Mutating an antibody Fv against a Spongiibacter DUF3081 protein

The target is a DUF3081 domain-containing protein from Spongiibacter, possibly just one domain of it. The site combines helical surface with a short stretch of strand and neighbouring loops.

Target sequence: MEKRKFRPAELLRSFELVQQYGVASSDSWGREYGPIKVSSGIDGYTITLENRRASVTVNFHNTLSFSTTDRAALESLHRDIANVSRELNEVA

Starting Fv: VH: EVQLVQSGAEVKKPGASVKVSCKASGYTFEIYFMHWVRQAPGQGLEWIGGIQPRIGKAFYRRKFQGRVTMTADTSTSTVYMELSSLRSEDTAVYYCARGSGGLGLFEYWGQGTLVTVSS VL: DVQVTQSPSSLSASVGDRVTITCRSSESVLNEDDFEQLSWYLHKPGKAPQLLIYEASERESGVPDRFSGSGSGTDFTLTISSLQPEDFATYYCQQGKHTPPTFGQGTKVEIK

The two are predicted to dock like this:
Amino acid sequence: MEKRKFRPAELLRSFELVQQYGVASSDSWGREYGPIKVSSGIDGYTITLENRRASVTVNFHNTLSFSTTDRAALESLHRDIANVSRELNEVA
Amino acid sequence: EVQLVQSGAEVKKPGASVKVSCKASGYTFEIYFMHWVRQAPGQGLEWIGGIQPRIGKAFYRRKFQGRVTMTADTSTSTVYMELSSLRSEDTAVYYCARGSGGLGLFEYWGQGTLVTVSS
Amino acid sequence: DVQVTQSPSSLSASVGDRVTITCRSSESVLNEDDFEQLSWYLHKPGKAPQLLIYEASERESGVPDRFSGSGSGTDFTLTISSLQPEDFATYYCQQGKHTPPTFGQGTKVEIK
């Protein structure tokens, strides 16, 4: 767990990449690239990254909130975010 | 469900070009890389290159640089690979494969297109 | 280019046997996020390749649990715990950490 933890700065970078290179989600809000959807909170200060199993929210002071405590779901989320970021950095 | 449907088999003479198509369905075409991988008779799998269909940016394995062009048509959800100056060693089955992020995850594959280069 | 070498090149086995295939990468495939970018594919003549294992040990959806992967860094193993008639195929490992992505030369598994 410790060597695969979420880092707020990397989550913010991933959010920016998906905002720039992704497409509008099939939902009425947010954007997506690959298995990852990103969105901003109503307050304009929070961002959320999610896949079909879990979400992570970066709060104003860079604290993290998770939709679940399920380790496998969080690992799948970290995996998907990392893979999307790596792919989008190739085209940036 | 994700499907990748490729164009039919081709027979070409040395020096000619071939253009293989890969039509995607069942997912949002624009937000995944599409890759091309080939297998010559009696050989293993060889990555040729990939393209991000929305951006239109393509990356090619060095040995194919200058002979291969990959393009995408987002209106038809179709990727094309054109290989020019064909040689007999280009005889192979050509596969399109959808990436799932990074270079290491070819999750869905087309049925393959046999390209035969012979006089 | 990163070389990926499989062993053995071919093998013959009976239904029910435990089969082990090894894969060695000339460079580490561990990425900055501590994921092993190493995948295994099954390929039958006339069919598309099929992803079995990704990130060294994660089974793709729909893949039977008799298939398992292990290893880290440069050395990886695919294990088939009880070989079935439908498992005769050529198996490929593939590294995805380094550009270009590269495949092993393949391991042909023949069922007696």

Binder residues carry H: for the heavy chain or L: for the light chain, and target residues have no prefix. Numbering runs sequentially along each chain, with no antibody scheme. Structures and binding effects alike are computed rather than measured, so they may be mistaken.

At the start, the heavy chain covers Y21 to V23, R31 to G34, and helix residues E87, E90 and V91. The light chain meets that helix further back, around R79, A82 and R86. Each variant is built on and compared with the working design, meaning the best so far.

1. H:I31Y + H:R54E renders the binder far less sticky in the prediction. H:I31 in CDR-H1 normally nestles against V23, E32, Y33 and G34, with a backbone hydrogen bond to G34, while H:R54 in CDR-H2 bonds to the backbone of Y21 and G22. The variant has no reliable placement, and the two mutations cannot be judged separately.

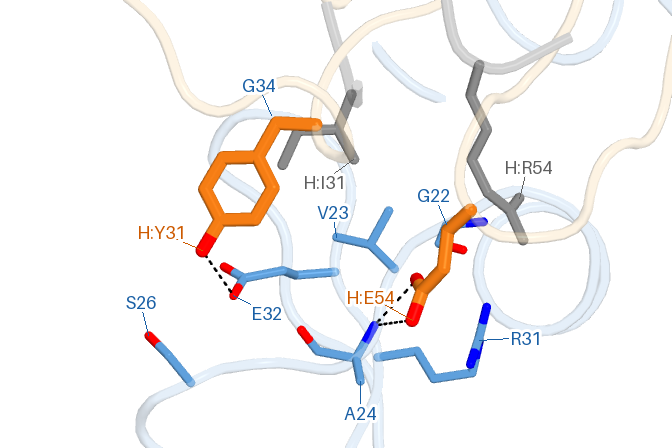
H:I31Y + H:R54E, with old side chains gray, new ones orange, and target residues including V23, R31 and E32 blue. Each close-up shows one of several predicted models, with close polar atoms joined by dashes; a bond that most other predictions lack is treated as absent in the text.

2. What H:I31H + H:Q52F does to predicted binding is weaken it severely. Phenylalanine cannot make the side-chain hydrogen bond that H:Q52 offers Y33, and histidine puts a polar ring where isoleucine packs. Either could explain why no convincing complex emerges.

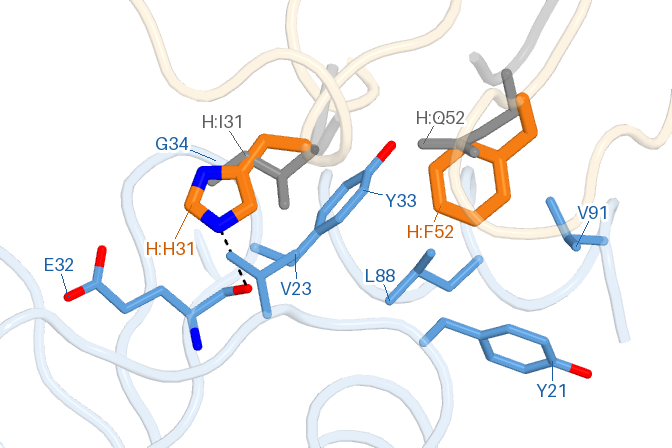
H:I31H + H:Q52F beside V23, Y33, G34 and V91.

3. The H:F33L + H:R54K change seems to help computed binding, and both mutations enter the working design. Leucine keeps the contact with E87 but loses V91. Lysine stays against V23, giving up the bonds to Y21 and G22 but also the close approach to positively charged R31. In CDR-H3, H:G102 gains a backbone hydrogen bond to E87. That bond and reduced repulsion may outweigh the losses, though neither mutation can take sole credit.

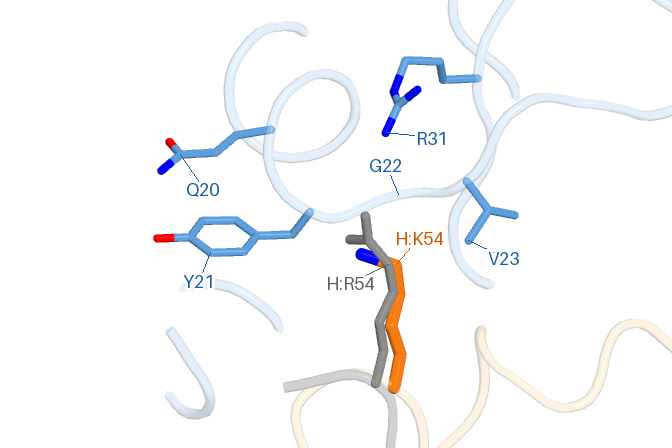
H:R54K with Y21, G22, V23 and R31.

4. Adding L:E32D should make binding about the same, so the working design stays. This CDR-L1 glutamate only grazes R86, and the shorter aspartate holds no lasting contact, so there is probably little to lose.

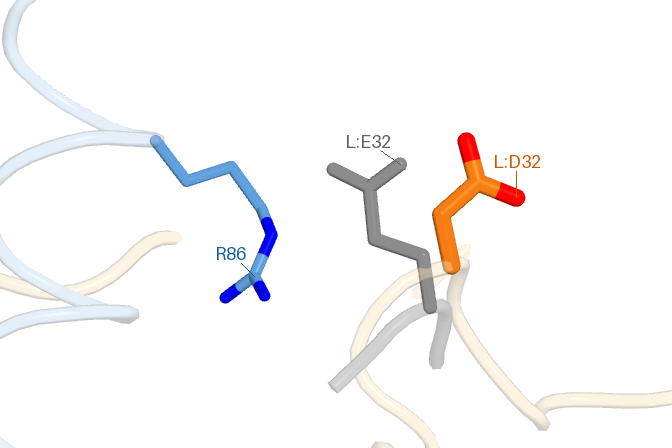
L:E32D shown with R86.

5. Set against the working design, H:E30Q + H:G101L is predicted to bind worse and is dropped. H:E30 rests on V23, whereas glutamine finds no stable partner. H:G101 pairs backbone to backbone with V84, but the leucine meets L12 and V58 and bonds to the backbone of target residue H61. The antibody sits differently, which suggests the original arrangement lacks room for leucine.

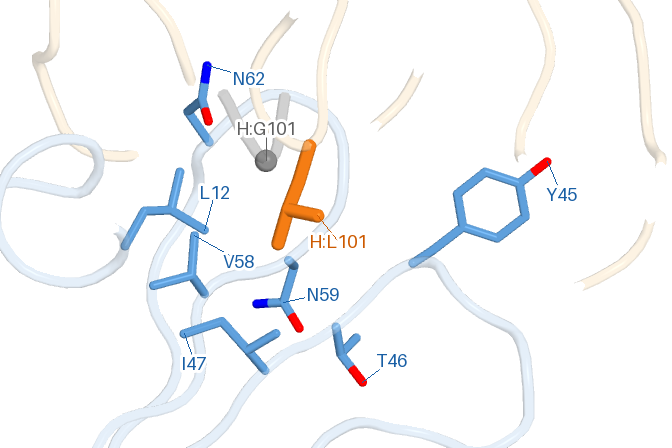
H:G101L among L12, I47 and V58, with the old binder laid onto the new pose.

6. Provided H:I31H is present, the binder's hold is expected to loosen sharply. No dependable pose replaces the packing around V23 and Y33 and the bond to G34. This mutation alone could therefore account for variant 2. The spot seems to prefer a branched aliphatic side chain to a ring, which also fits variant 1.

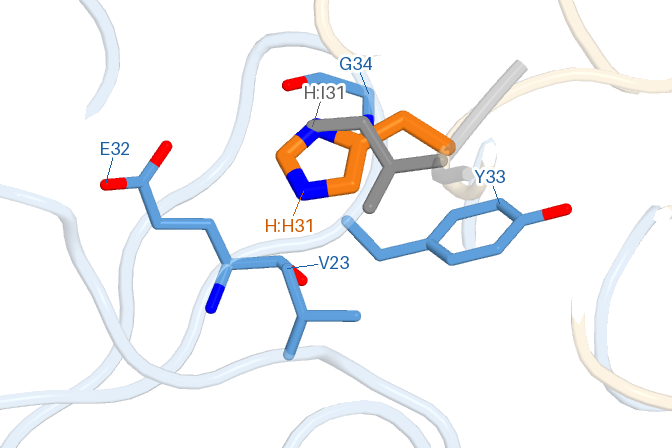
H:I31H with V23, E32, Y33 and G34.

7. H:G101Y + L:N31D leaves the modelled binder much less sticky, with no clear docking position. L:N31 only brushes R86, whereas H:G101 makes the backbone bond to V84. Crowding at the glycine is the likelier cause, as in variant 5, but neither variant isolates it.

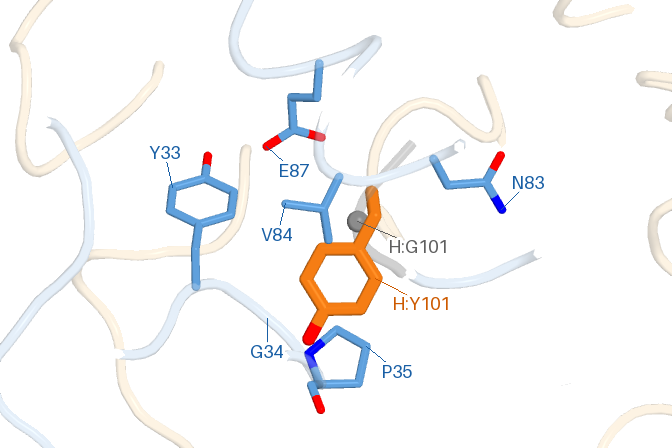
H:G101Y near P35, N83, V84 and E87.

8. What H:F59A does to computed binding is weaken it greatly. The CDR-H2 phenylalanine lies against V91, and with only a methyl group left the complex becomes uncertain. This hydrophobic contact looks like an anchor.

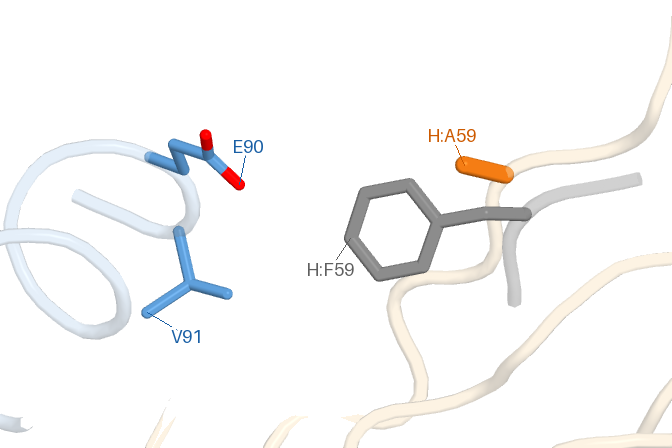
H:F59A alongside E90 and V91.

9. The H:Y32E change seems to hurt predicted binding badly. Tyrosine leans on G34 and hydrogen-bonds to its backbone, while the glutamate variant has no trustworthy pose. Losing the ring and adding negative charge toward an already acidic region are both plausible causes.

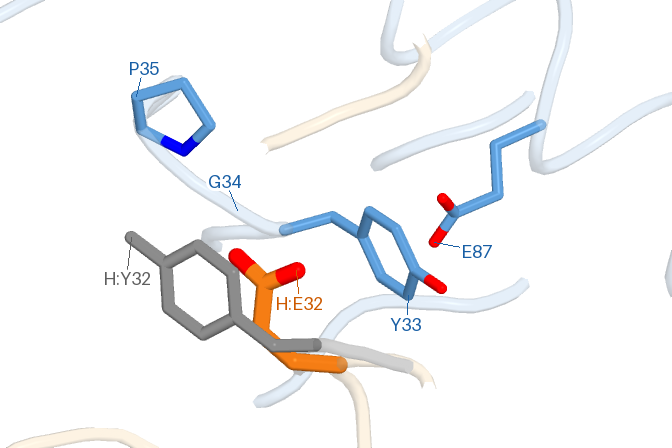
H:Y32E laid onto the earlier design's pose, with G34, P35 and E87.

10. Adding H:L33W + H:F59L should make binding far weaker, by the prediction. H:L33 touches E87 and H:F59 touches V91, but the variant cannot be placed with confidence. Tryptophan may be too bulky, or leucine may cover V91 poorly, which would agree with variant 8.

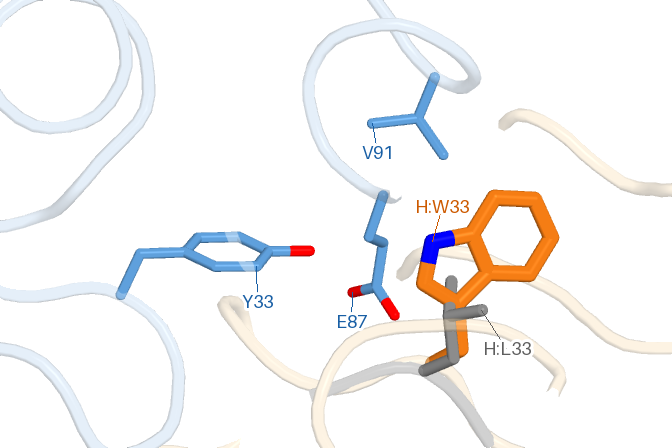
H:L33W laid onto the earlier design's pose, with Y33, E87 and V91.

11. Compared with the working design, L:D33R is computed to be far worse. The aspartate sits against A82 and forms a salt bridge with R86. Reversing its charge presumably turns attraction into repulsion, and no credible pose remains.

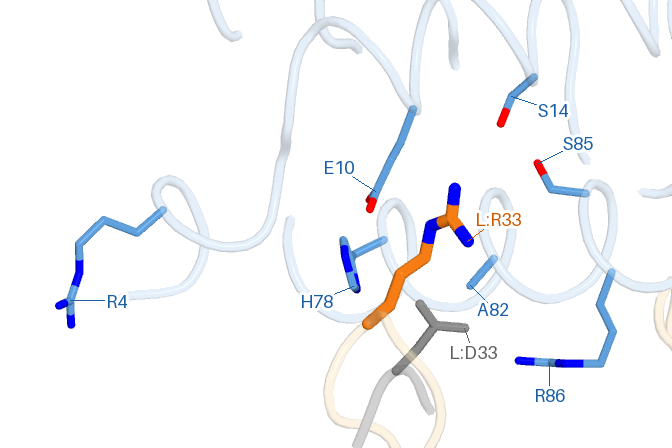
L:D33R with E10, A82 and R86.

12. With H:I31Y + H:L33G present, the predicted hold loosens drastically and the docking is unresolved. The pair replaces the well-packed isoleucine again and removes the side chain that meets E87. Both could contribute.

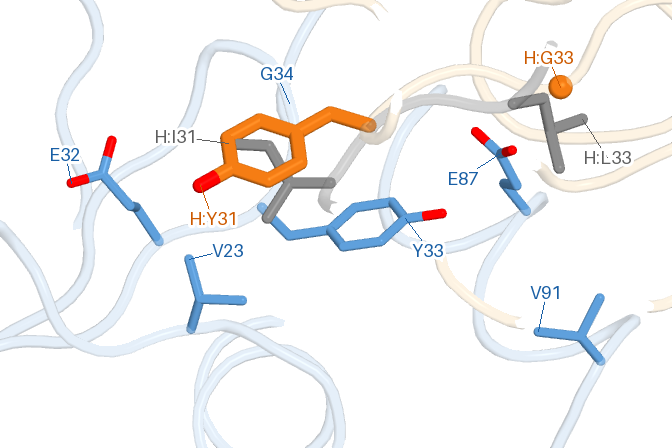
H:I31Y + H:L33G among V23, Y33, G34 and E87.

13. H:K54W + L:D33E renders the binder far less sticky in the model, without a settled pose. Tryptophan may crowd the spot where lysine touches V23, or the longer glutamate may misalign the R86 salt bridge despite keeping its charge. The contacts do not say which.

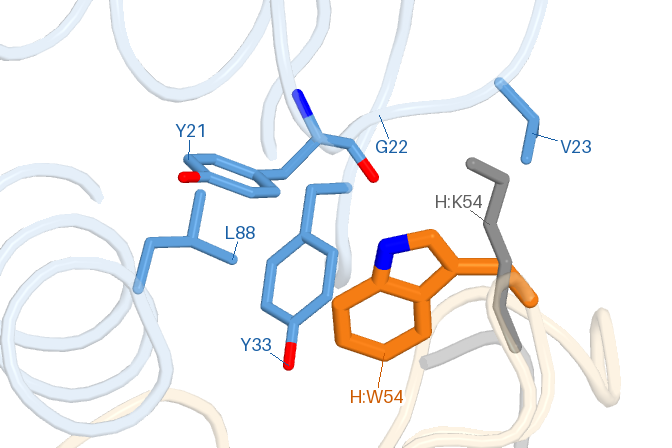
H:K54W beside Y21, G22, V23 and Y33.

14. What L:E58I does to predicted binding is strengthen it, so it joins the two mutations from variant 3. This CDR-L2 glutamate bridges to R79 in the starting Fv but has no persistent contact in the working design. Isoleucine lies against R79, plausibly using the nonpolar part of the arginine side chain. The gain comes despite H:Y32 losing its hydrogen bond to G34.

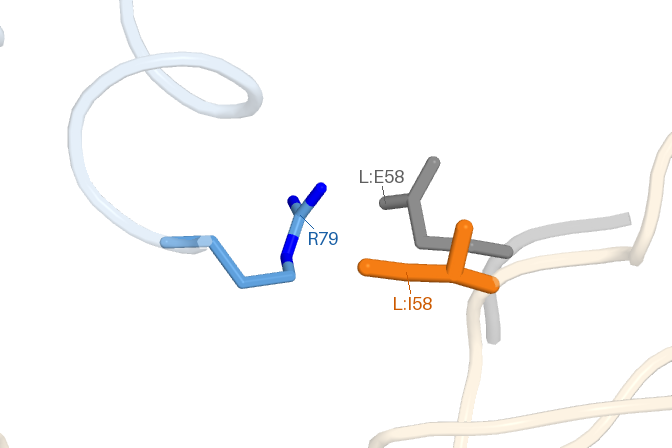
L:E58I shown with R79.

15. The L:E55Q change seems to hurt modelled binding and is not kept. Glutamine still touches R79, but a neutral hydrogen bond replaces the salt bridge. Since the two side chains are nearly the same shape, the charge is probably what matters.

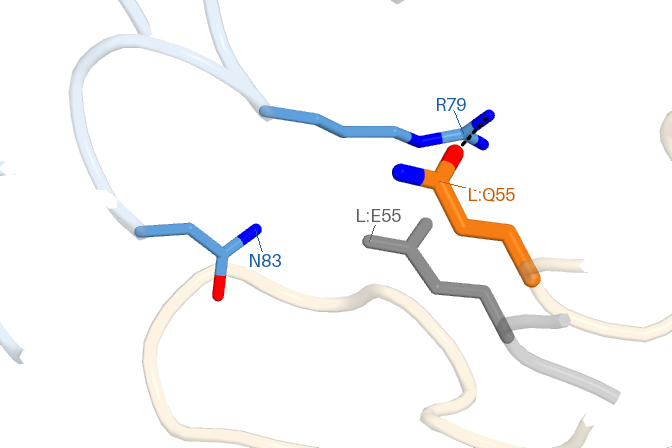
L:E55Q with R79 and N83.

16. Adding H:L33F + H:L103F is expected to make binding tighter, and both are kept. The restored H:F33 reaches V91 as well as E87. H:L103 has no regular contact, whereas H:F103 bonds to E87 through its backbone, so the ring may act by shaping CDR-H3. H:Y32 regains its bond to G34, while H:K57 loses contact with V91. How the gain divides between the mutations is unknown.

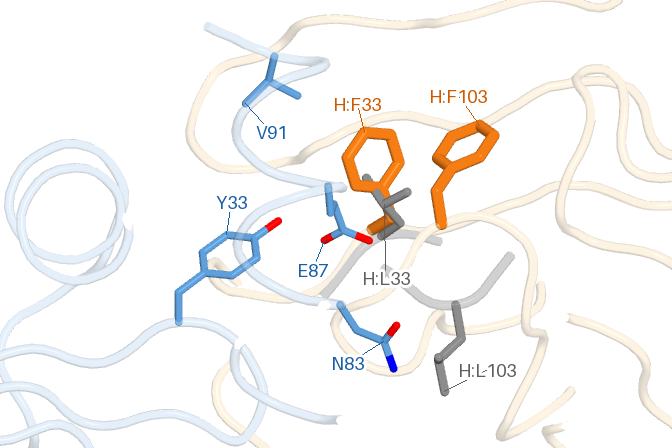
H:L33F + H:L103F with Y33, N83, E87 and V91.

The best design overall is variant 16, which carries H:R54K + H:L103F + L:E58I relative to the start. It is predicted to bind far better than the starting Fv, with a confidently modelled interface.

Final Fv: VH: EVQLVQSGAEVKKPGASVKVSCKASGYTFEIYFMHWVRQAPGQGLEWIGGIQPKIGKAFYRRKFQGRVTMTADTSTSTVYMELSSLRSEDTAVYYCARGSGGFGLFEYWGQGTLVTVSS VL: DVQVTQSPSSLSASVGDRVTITCRSSESVLNEDDFEQLSWYLHKPGKAPQLLIYEASIRESGVPDRFSGSGSGTDFTLTISSLQPEDFATYYCQQGKHTPPTFGQGTKVEIK

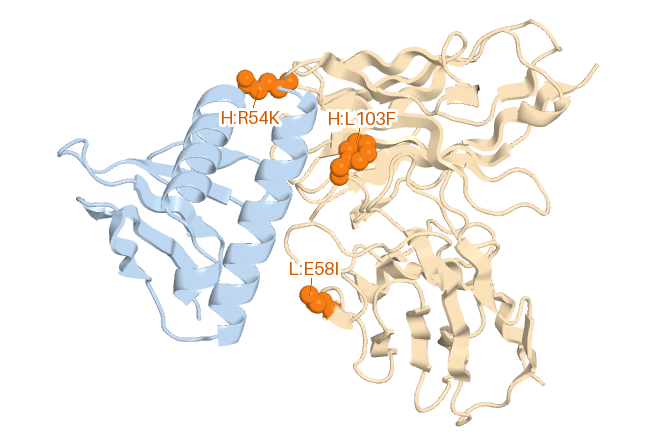
The whole final complex, target pale blue and binder pale orange, with side chains that differ from the start as orange spheres.

On the heavy chain, the predictions favor hydrophobic packing backed by hydrogen bonds. That means branched H:I31 and aromatic H:Y32 around G34, and the ring of H:F59 on V91, with H:F33 and H:I55 alongside and polar H:Q52 facing Y33. CDR-H3 meets V84 and E87 through its backbone, so H:G101 is probably best left small. H:K54 is compatible with the site, although it lies near R31 again in the final design.

On the light chain, they favor acids at L:D33 and L:E55 to pair with R86 and R79, plus nonpolar L:I58 against R79. The clearest things to avoid are histidine in place of H:I31, glutamate in place of H:Y32, trimming H:F59, and reversing or neutralizing those acids. Tryptophan at H:33 or H:54 and bulk at H:101 also look unfavorable, though that evidence comes only from paired mutations.